Side-chain changes in a nanobody directed at an anti-sigma factor antagonist

The target is an anti-sigma factor antagonist from Actinomycetes. Its site consists of largely hydrophobic helical surfaces, interspersed with polar side chains and bordered by loops.

Target sequence: MSQAQLSVSRHTTADGVHVVTLAGDIDHTTADILRQALTAPDGTAPHTVADFRDVTFMDSSGINILVAANNTACSRGGWLRLAHTPTPVLDLLHIVGLDTIIPLHPTLDDALTPQTTT

The binder is a nanobody, whose three variable loops are called CDR1, CDR2 and CDR3. It starts as: EVQLVESGGGLVQPGGSLTLSCAASGFTVSDYLMAWYRQAPGKKRELVAFILPSGFLHYMDSVKGRFTISRDNAKNSVYLQMNSLRAEDTAVYYCAALGPGTSELSWGQGTLVTVSS

The predicted pose of the binder on its target:
């Protein structure tokens, strides 16, 4: 099913990691779609990877949502990681310094790999 | 039109304090990501701190505990209180803003902070 400018699909890995796959534009018109996609419905400690493979645009609305989702996940003992950030999104994330707050990974497999350091 | 005007830079001794101000026009600061960046000679411009519309604050490790970003919505202004200044804090400091509908930061002209004995 297609949304006007942002499509979301979800699956959960055998290890309980929620993978949220995104396609299209992240802006003020799609921000609620993104926010709902990243919300853990039962309040458990969410382990979430947001896969940006087909994201074409992101503005400050996306940054606000990602920070809020990361804060919620961390406050519940979980985490949020980003995978496949395309160059326009990656450039924005680097310039605003969000890469120092939310881990960025080049591939989904990298984002699903357990980390033992920073 | 988005405009950002920094002020408050100057020469200060190590251990001293300065307050930088950023007066904004053309937009409401509480609706934007507002940030301070700095650029030391020969270095890339780097983030110092930001504040989100929600009030969420982030500081780089190098300034955490010494610098405070704040926002005064009545004056449509953002501030950077810098305490316990060190020689490595010497840089041109820039106010920046990122609003809805764009992926590009708007920049002020910068204000020079020199920390020297």
């Amino acid at each position: 099913m297609s949304q006007a400018q942002l499509s979301v699909s979800r699956h959960t890995t055998a290890d309980g990691v929620h993978v949220v796959t995104l396609a299209g534009d992240i802006d003020h018109t799609t921000a609620d779609i993104l926010r709902q996609a990243l919300t853990a419905p039962d309040g458990t400690a969410p382990h979430t990877v947001a896969d940006f493979r087909d994201v074409t645009f992101m503005d400050s609305s996306g940054i606000n949502i990602l920070v809020a989702a990361n804060n919620t996940a961390c406050s519940r003992g979980g985490w949020l990681r980003l995978a496949h950030t395309p160059t326009p999104v990656l450039d924005l994330l680097h310039i605003v310094g969000l890469d120092t707050i939310i881990p960025l990974h080049p591939t989904l497999d990298d984002a699903l790999t357990p980390q033992t350091t920073t | 039109e988005v405009q950002l005007v920094e002020s408050g830079g100057g020469l200060v001794q190590p251990g001293g304090s300065l307050t930088l101000s950023c007066a904004a026009s053309g937009f409401t600061v509480s609706d934007y990501l507002m940030a301070w960046y700095r650029q030391a000679p020969g270095k890339k411009r780097e983030l110092v701190a930001f504040i989100l519309p929600s009030g969420f604050l982030h500081y780089m490790d190098s300034v955490k505990g010494r610098f405070t970003i704040s926002r005064d919505n009545a004056k449509n202004s953002v501030y950077l209180q810098m305490n316990s200044l060190r020689a490595e804090d010497t840089a041109v400091y820039y106010c920046a803003a990122l609003g809805p509908g764009t992926s590009e930061l708007s920049w002020g002209q910068g204000t020079l902070v020199t920390v020297s004995s």

Residues are numbered sequentially along each chain, without an antibody numbering scheme. All structures and binding outcomes described here are computed predictions, not measurements. Each variant is made from the parent, meaning the best design so far, and is compared with it.

The first variant has methionine in place of Leu105, a CDR3 residue that rests against the target's Ile95. The predicted consequence is that binding worsens, so leucine stays. Methionine still touches Ile95, and the contacts alone do not explain the loss, though a more flexible chain may cost more to hold in place.

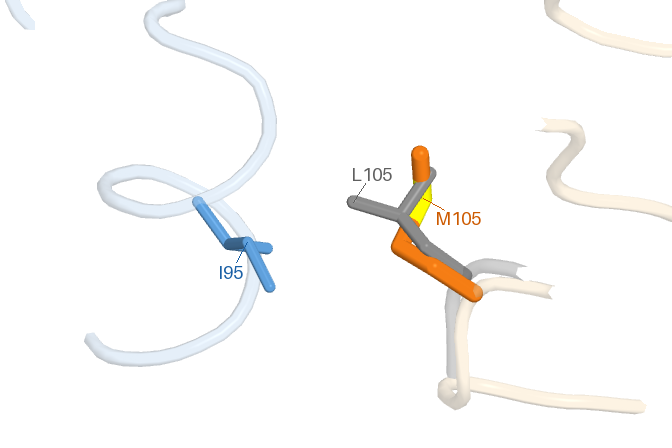
Methionine in place of Leu105 beside target Ile95, with the old side chain gray, the new one orange and the target's residues blue. Only one of the repeated predictions is pictured each time, with dashes for its possible hydrogen bonds; some don't hold up in repeat predictions, and the text doesn't count them.

The next variant has tyrosine in place of Phe50, asparagine in place of Leu52 and methionine in place of Ser103. In CDR2, Phe50 meets target Ile101 and Leu52 meets target Val67, while Ser103 in CDR3 grazes target Phe57, Met58 and Leu92. The combination is predicted to disfavor complex formation strongly and is dropped. No reliable bound arrangement emerges. Added polarity at hydrophobic CDR2 contacts may be responsible, but the changes are not tested separately here.

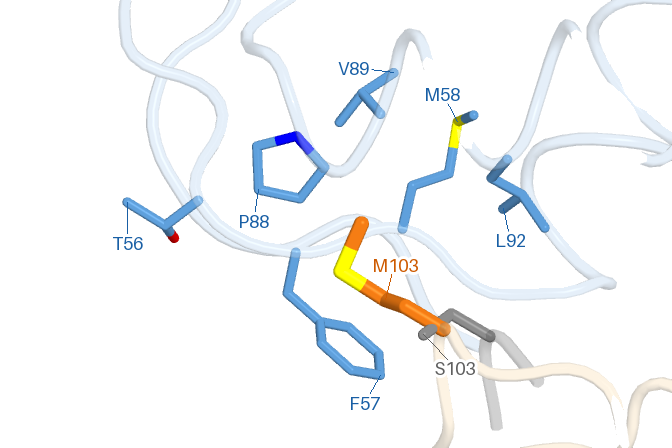
Methionine in place of Ser103, with target Phe57, Met58, Pro88, Val89 and Leu92.

Asparagine in place of Gly99 alters a CDR3 residue whose backbone hydrogen-bonds to target Ser60. Swapped into the parent, this change severely impairs modelled binding, and glycine is retained. The nanobody can no longer be placed with confidence, perhaps because the loop needs glycine's small size or backbone freedom to approach Ser60.

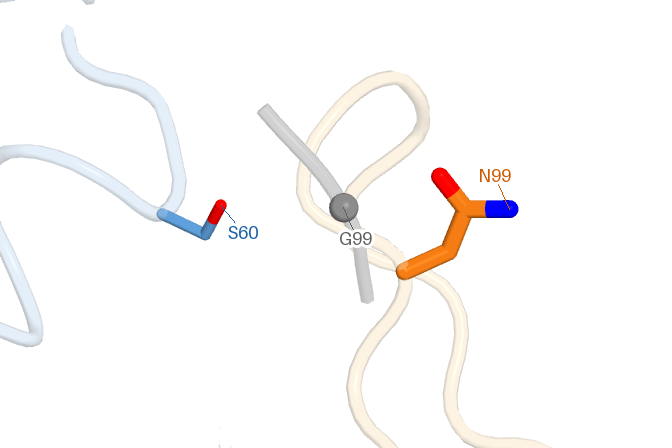
Asparagine in place of Gly99, with target Ser60.

Alanine in place of Thr28 changes a CDR1 residue that has no lasting contact with the target. This variant is about the same as the parent in predicted binding and is not adopted. Alanine makes no steady contact either, as befits a position outside the interface.

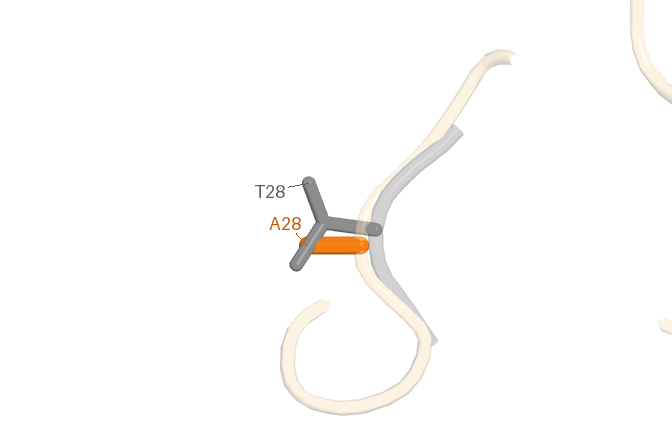
Alanine in place of Thr28, with no target residue near enough to be drawn.

Tyrosine in place of Phe56 adds a hydroxyl to a CDR2 ring that lies against target Val67 and Asn71. Predicted engagement of the target strengthens, and this variant becomes the parent. Tyrosine keeps the Val67 contact but not the one with Asn71, while binder Ser54 gains a hydrogen bond to target Asn64. The benefit may therefore be indirect, arising from how the loop settles.

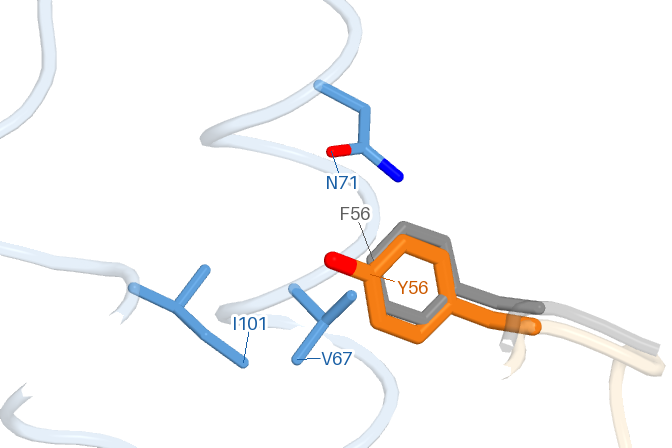
Tyrosine in place of Phe56, with target Val67, Asn71 and Ile101.

Methionine in place of Leu105 is now tried in this parent, where the leucine again meets target Ile95. The computed result is that binding worsens greatly, and the change is discarded. Methionine reaches Ile95, but binder His58 loses its hydrogen bond to target Thr100, suggesting that a different shape here can shift distant parts of the interface.

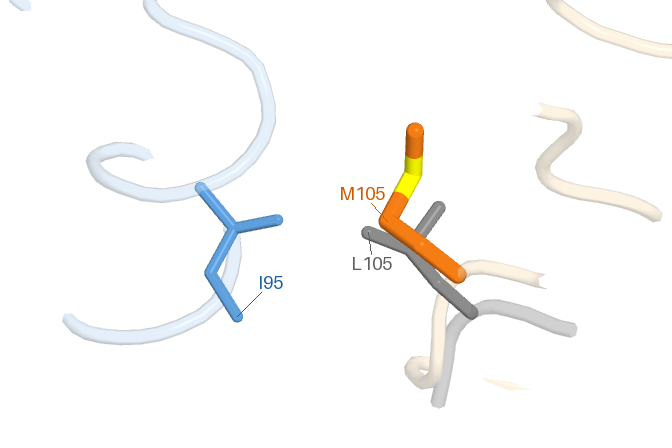
Methionine in place of Leu105, with target Ile95.

Another variant combines phenylalanine in place of Tyr32, glutamine in place of Pro53 and phenylalanine in place of Tyr56. Tyr56 touches target Val67. Tyr32 in CDR1 has no steady contact, and in this parent neither does Pro53 in CDR2, though it originally met target Asn64. Together the changes are predicted to favor complex formation, and all three pass into the new parent.

Gln53 hydrogen-bonds to target Ser60 and Asn64 and lies against the latter. Phe56 regains target Asn71, Phe32 makes no steady contact, and binder Ser54 now bonds to Asn64 through its backbone instead. Glutamine's amide, both a donor and an acceptor, suits this polar patch and plausibly contributes, although no variant isolates it.

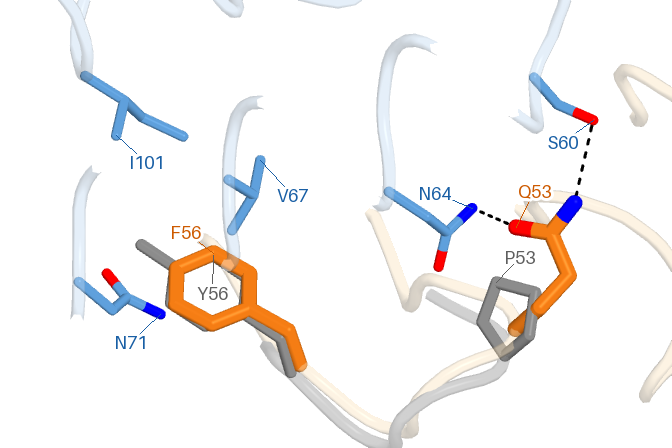
Phenylalanine in place of Tyr56 and glutamine in place of Pro53, with target Ser60, Asn64, Val67, Asn71 and Ile101.

CDR3 next receives lysine in place of Gly99, asparagine in place of Pro100 and valine in place of Ser103. Gly99 bonds through its backbone to target Ser60, Pro100 brushes target Asp59 and Ser60, and Ser103 brushes target Phe57, Met58 and Leu92. Introduced into the parent, these changes sharply impair predicted binding and are dropped. The model finds no convincing complex. Losing Gly99 could suffice, given the earlier asparagine result, but removing proline may also loosen the loop.

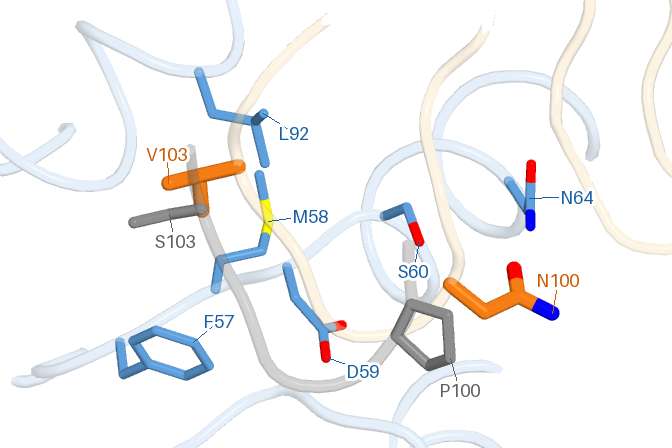
Valine in place of Ser103 and asparagine in place of Pro100, with target Phe57, Met58, Asp59, Ser60 and Leu92.

Tyrosine in place of Phe56 returns, accompanied by arginine in place of Thr102 and glycine in place of Ser103. Phe56 contacts target Val67 and Asn71. In CDR3, Thr102 skims the target from Phe57 to Ser60, and Ser103 skims target Phe57, Met58 and Leu92. This variant is a weaker predicted binder than the parent, which stands. Tyrosine again gives up Asn71, while Arg102 and Gly103 make only glancing contacts. Since tyrosine helped earlier, the loss may reflect its companions or the altered parent.

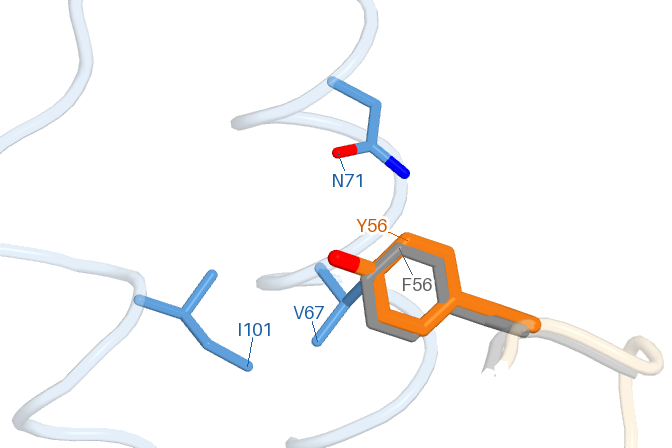
Tyrosine in place of Phe56, with target Val67, Asn71 and Ile101.

Isoleucine in place of Leu98 moves the branch point of a CDR3 side chain that sits against target Ser60 and Leu92. Modelled engagement falls steeply, so leucine remains. Isoleucine hardly reaches either residue, and the backbone bond from binder Ser54 to target Asn64 disappears. The two side chains are isomers, which points to shape as the likely cause.

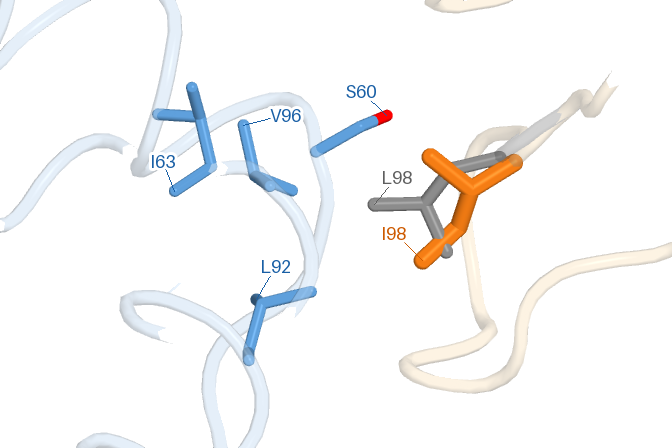
Isoleucine in place of Leu98, with target Ser60, Ile63, Leu92 and Val96.

Isoleucine in place of Thr102 removes a hydroxyl from a residue lightly touching the target from Phe57 to Ser60. The predicted effect is that binding worsens, and threonine is kept. Isoleucine's contacts are just as light, although binder Ser103 now settles against target Phe57. These contacts do not account for the decline.

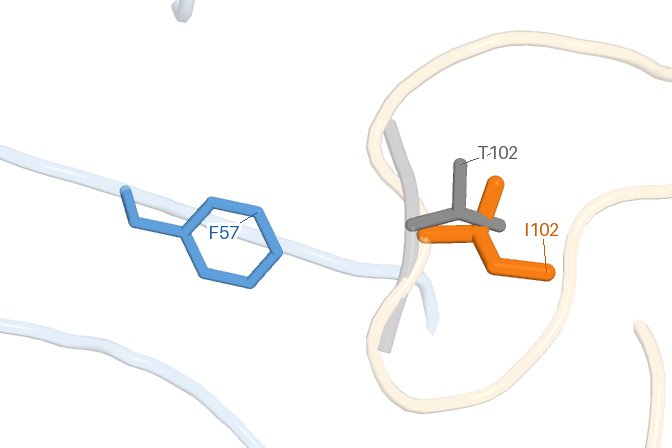
Isoleucine in place of Thr102, with target Phe57.

Leucine in place of Ser103 enlarges a residue that only grazes target Phe57, Met58 and Leu92. The change is expected to disfavor complex formation strongly and is not kept. Leucine presses against target Phe57, Pro88 and Leu92, but binder Gly99 loses its backbone bond to target Ser60. Accommodating the branched side chain may pull the loop out of position.

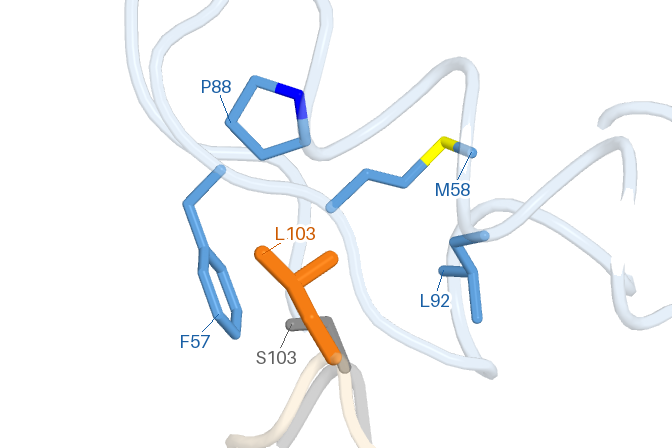
Leucine in place of Ser103, with target Phe57, Met58, Pro88 and Leu92.

Valine in place of Leu33 shortens a CDR1 side chain that contacts target Ile63. Placed in the parent, it greatly impairs computed binding and is discarded. Valine loses Ile63 and only brushes target Ser60, and binder Ser54 loses its backbone bond to target Asn64. Leucine's length seems necessary to reach the helix.

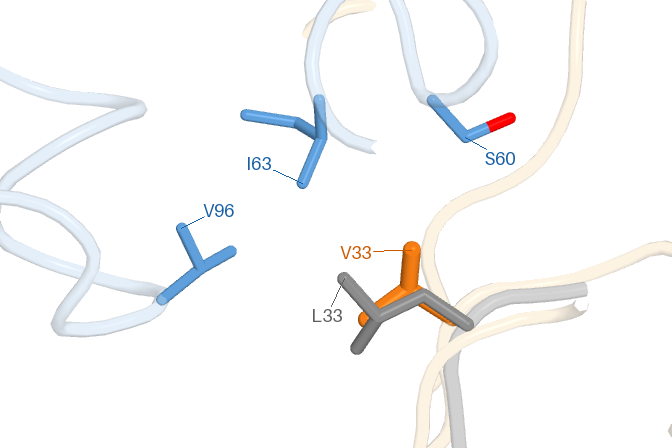
Valine in place of Leu33, with target Ser60, Ile63 and Val96.

The following variant has glutamate in place of Gly99, alanine in place of Pro100 and tyrosine in place of Leu105. In the parent, Gly99 hydrogen-bonds to target Ser60, Pro100 skims target Asp59 and Ser60, and Leu105 rests on target Ile95. The variant is predicted to be a far weaker binder and is set aside. It has no dependable bound structure. Replacing either Gly99 or Leu105 has already proved costly, so both may contribute.

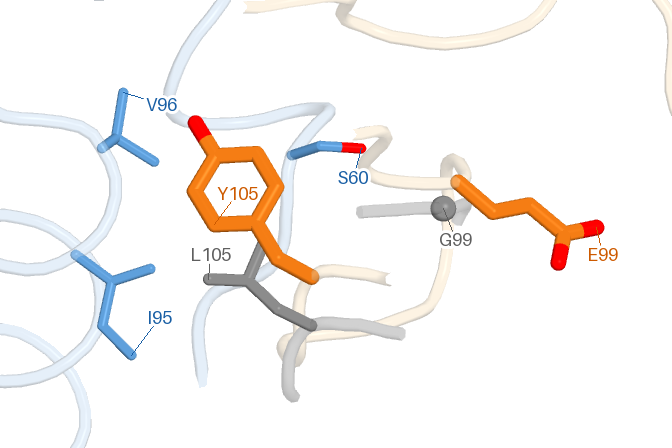
Tyrosine in place of Leu105 and glutamate in place of Gly99, with target Ser60, Ile95 and Val96.

Methionine in place of Ser103 is now tried alone, where serine has only slight contact with target Phe57, Met58 and Leu92. Predicted engagement intensifies, and the variant becomes the parent. Methionine nestles against target Phe57, Met58, Pro88, Val89 and Leu92, while binder Phe56 gains contact with target Ile101. The unbranched chain probably fits this hydrophobic patch without displacing the loop, since the Gly99 bond lost with leucine survives. Its earlier appearance alongside changes at binder positions 50 and 52 shows how a combination can conceal a useful change.

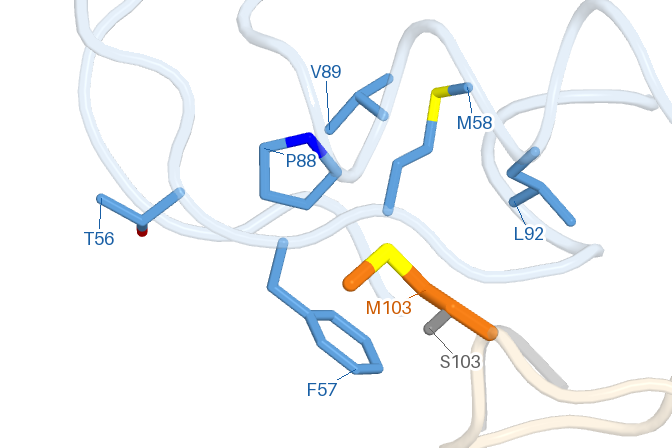
Methionine in place of Ser103, with target Phe57, Met58, Pro88, Val89 and Leu92.

Isoleucine in place of Leu98 is repeated in this parent, where leucine still meets target Ser60 and Leu92. In the prediction, binding worsens, and leucine stays. Isoleucine again scarcely touches them, and contacts vanish between binder Phe56 and target Ile101 and between binder Met60 and target Thr100. Branching next to the backbone appears to fit poorly in both parents.

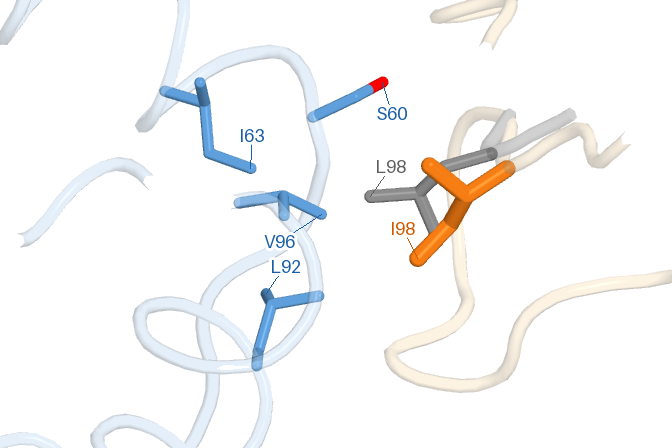
Isoleucine in place of Leu98, with target Ser60, Ile63, Leu92 and Val96.

A further variant has leucine in place of Phe50, alanine in place of Ser54 and valine in place of Thr102. Phe50 now lies against target Val96 and Ile101, the Ser54 backbone bonds to target Asn64, and Thr102 grazes target Phe57, Met58 and Asp59. The set is computed to disfavor complex formation heavily and is dropped. Ala54 and Val102 preserve their predecessors' contacts, but Leu50 only brushes Val96, and binder Met60 leaves target Thr100. Loss of the broad aromatic ring is a plausible cause, though it is not isolated.

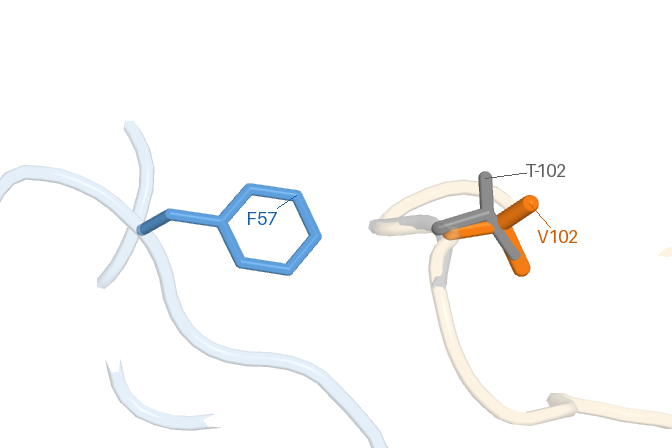
Valine in place of Thr102, with target Phe57.

Serine in place of Leu98 comes next, with glutamine in place of Gly101 and phenylalanine in place of Leu105. Leu98 contacts target Ser60 and Leu92, the Gly101 backbone hydrogen-bonds to target Asp59, and Leu105 contacts target Ile95. Swapped into the parent, the changes badly impair predicted binding, and none is kept. The bound arrangement is too uncertain to interpret, possibly because several CDR3 supports are disturbed at once.

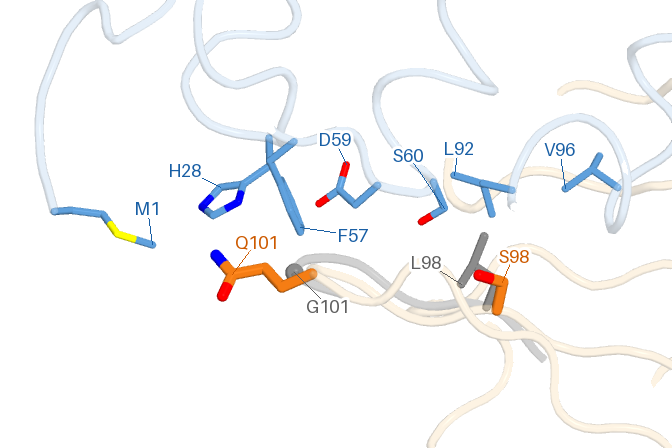
Glutamine in place of Gly101 and serine in place of Leu98, with target residues including Phe57, Asp59, Ser60, Leu92 and Val96.

Another combination has leucine in place of Phe50, tyrosine in place of Ser54 and aspartate in place of Leu105. Phe50 covers target Val96 and Ile101, Ser54 makes its backbone bond to target Asn64, and Leu105 meets target Ile95. This variant is a much weaker binder in the model, and the parent stands. No trustworthy complex is found. A lost ring, added bulk near Asn64 and a charge beside hydrophobic Ile95 could each contribute.

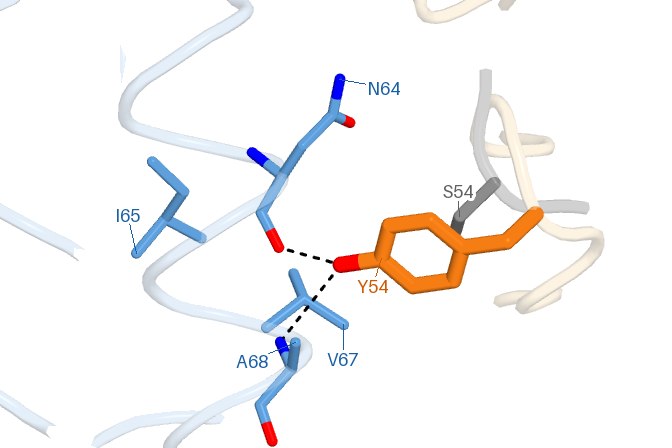
Tyrosine in place of Ser54, with target Asn64, Ile65, Val67 and Ala68.

The best design overall has phenylalanine in place of Tyr32, glutamine in place of Pro53 and methionine in place of Ser103, with position 56 back at phenylalanine. It is predicted to bind far better than the starting nanobody, and its interface is modelled with confidence.

Final sequence: EVQLVESGGGLVQPGGSLTLSCAASGFTVSDFLMAWYRQAPGKKRELVAFILQSGFLHYMDSVKGRFTISRDNAKNSVYLQMNSLRAEDTAVYYCAALGPGTMELSWGQGTLVTVSS

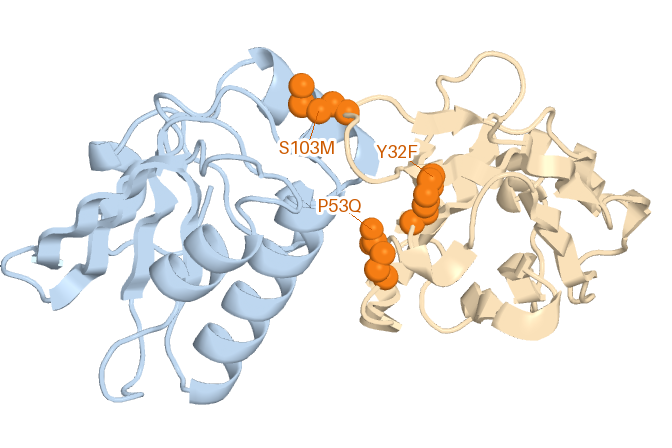
The whole final complex, with the target pale blue, the binder pale orange and side chains that differ from the start as orange spheres.

The predictions favor a binder that meets this target's hydrophobic surfaces with closely matched shapes. In CDR3, that means flexible methionine at 103 for the patch around target Phe57 and Leu92, leucine at 98 against target Ser60 and Leu92, and leucine at 105 against target Ile95. Binder Leu33 reaches target Ile63, while binder Phe50, Leu52 and an aromatic ring at 56 together cover target Val67, Val96 and Ile101.

They also favor hydrogen bonds around this packing: from binder Gln53 to target Ser60 and Asn64, and from the backbones of binder Ser54, Gly99 and Gly101 to target Asn64, Ser60 and Asp59, respectively. Binder Tyr37 bonds to the backbone of target Ile95, and binder His58 and Met60 meet target Thr100, although no variant tests these three.

The predictions argue against replacing the binder's Gly99, shortening Leu33, or using isoleucine at 98 or 102, leucine at 103 or methionine at 105. Less directly, they discourage smaller or more polar residues at 50 and 52. Added hydrophobic contact appears to pay when the side chain fits and the surrounding hydrogen bonds remain intact.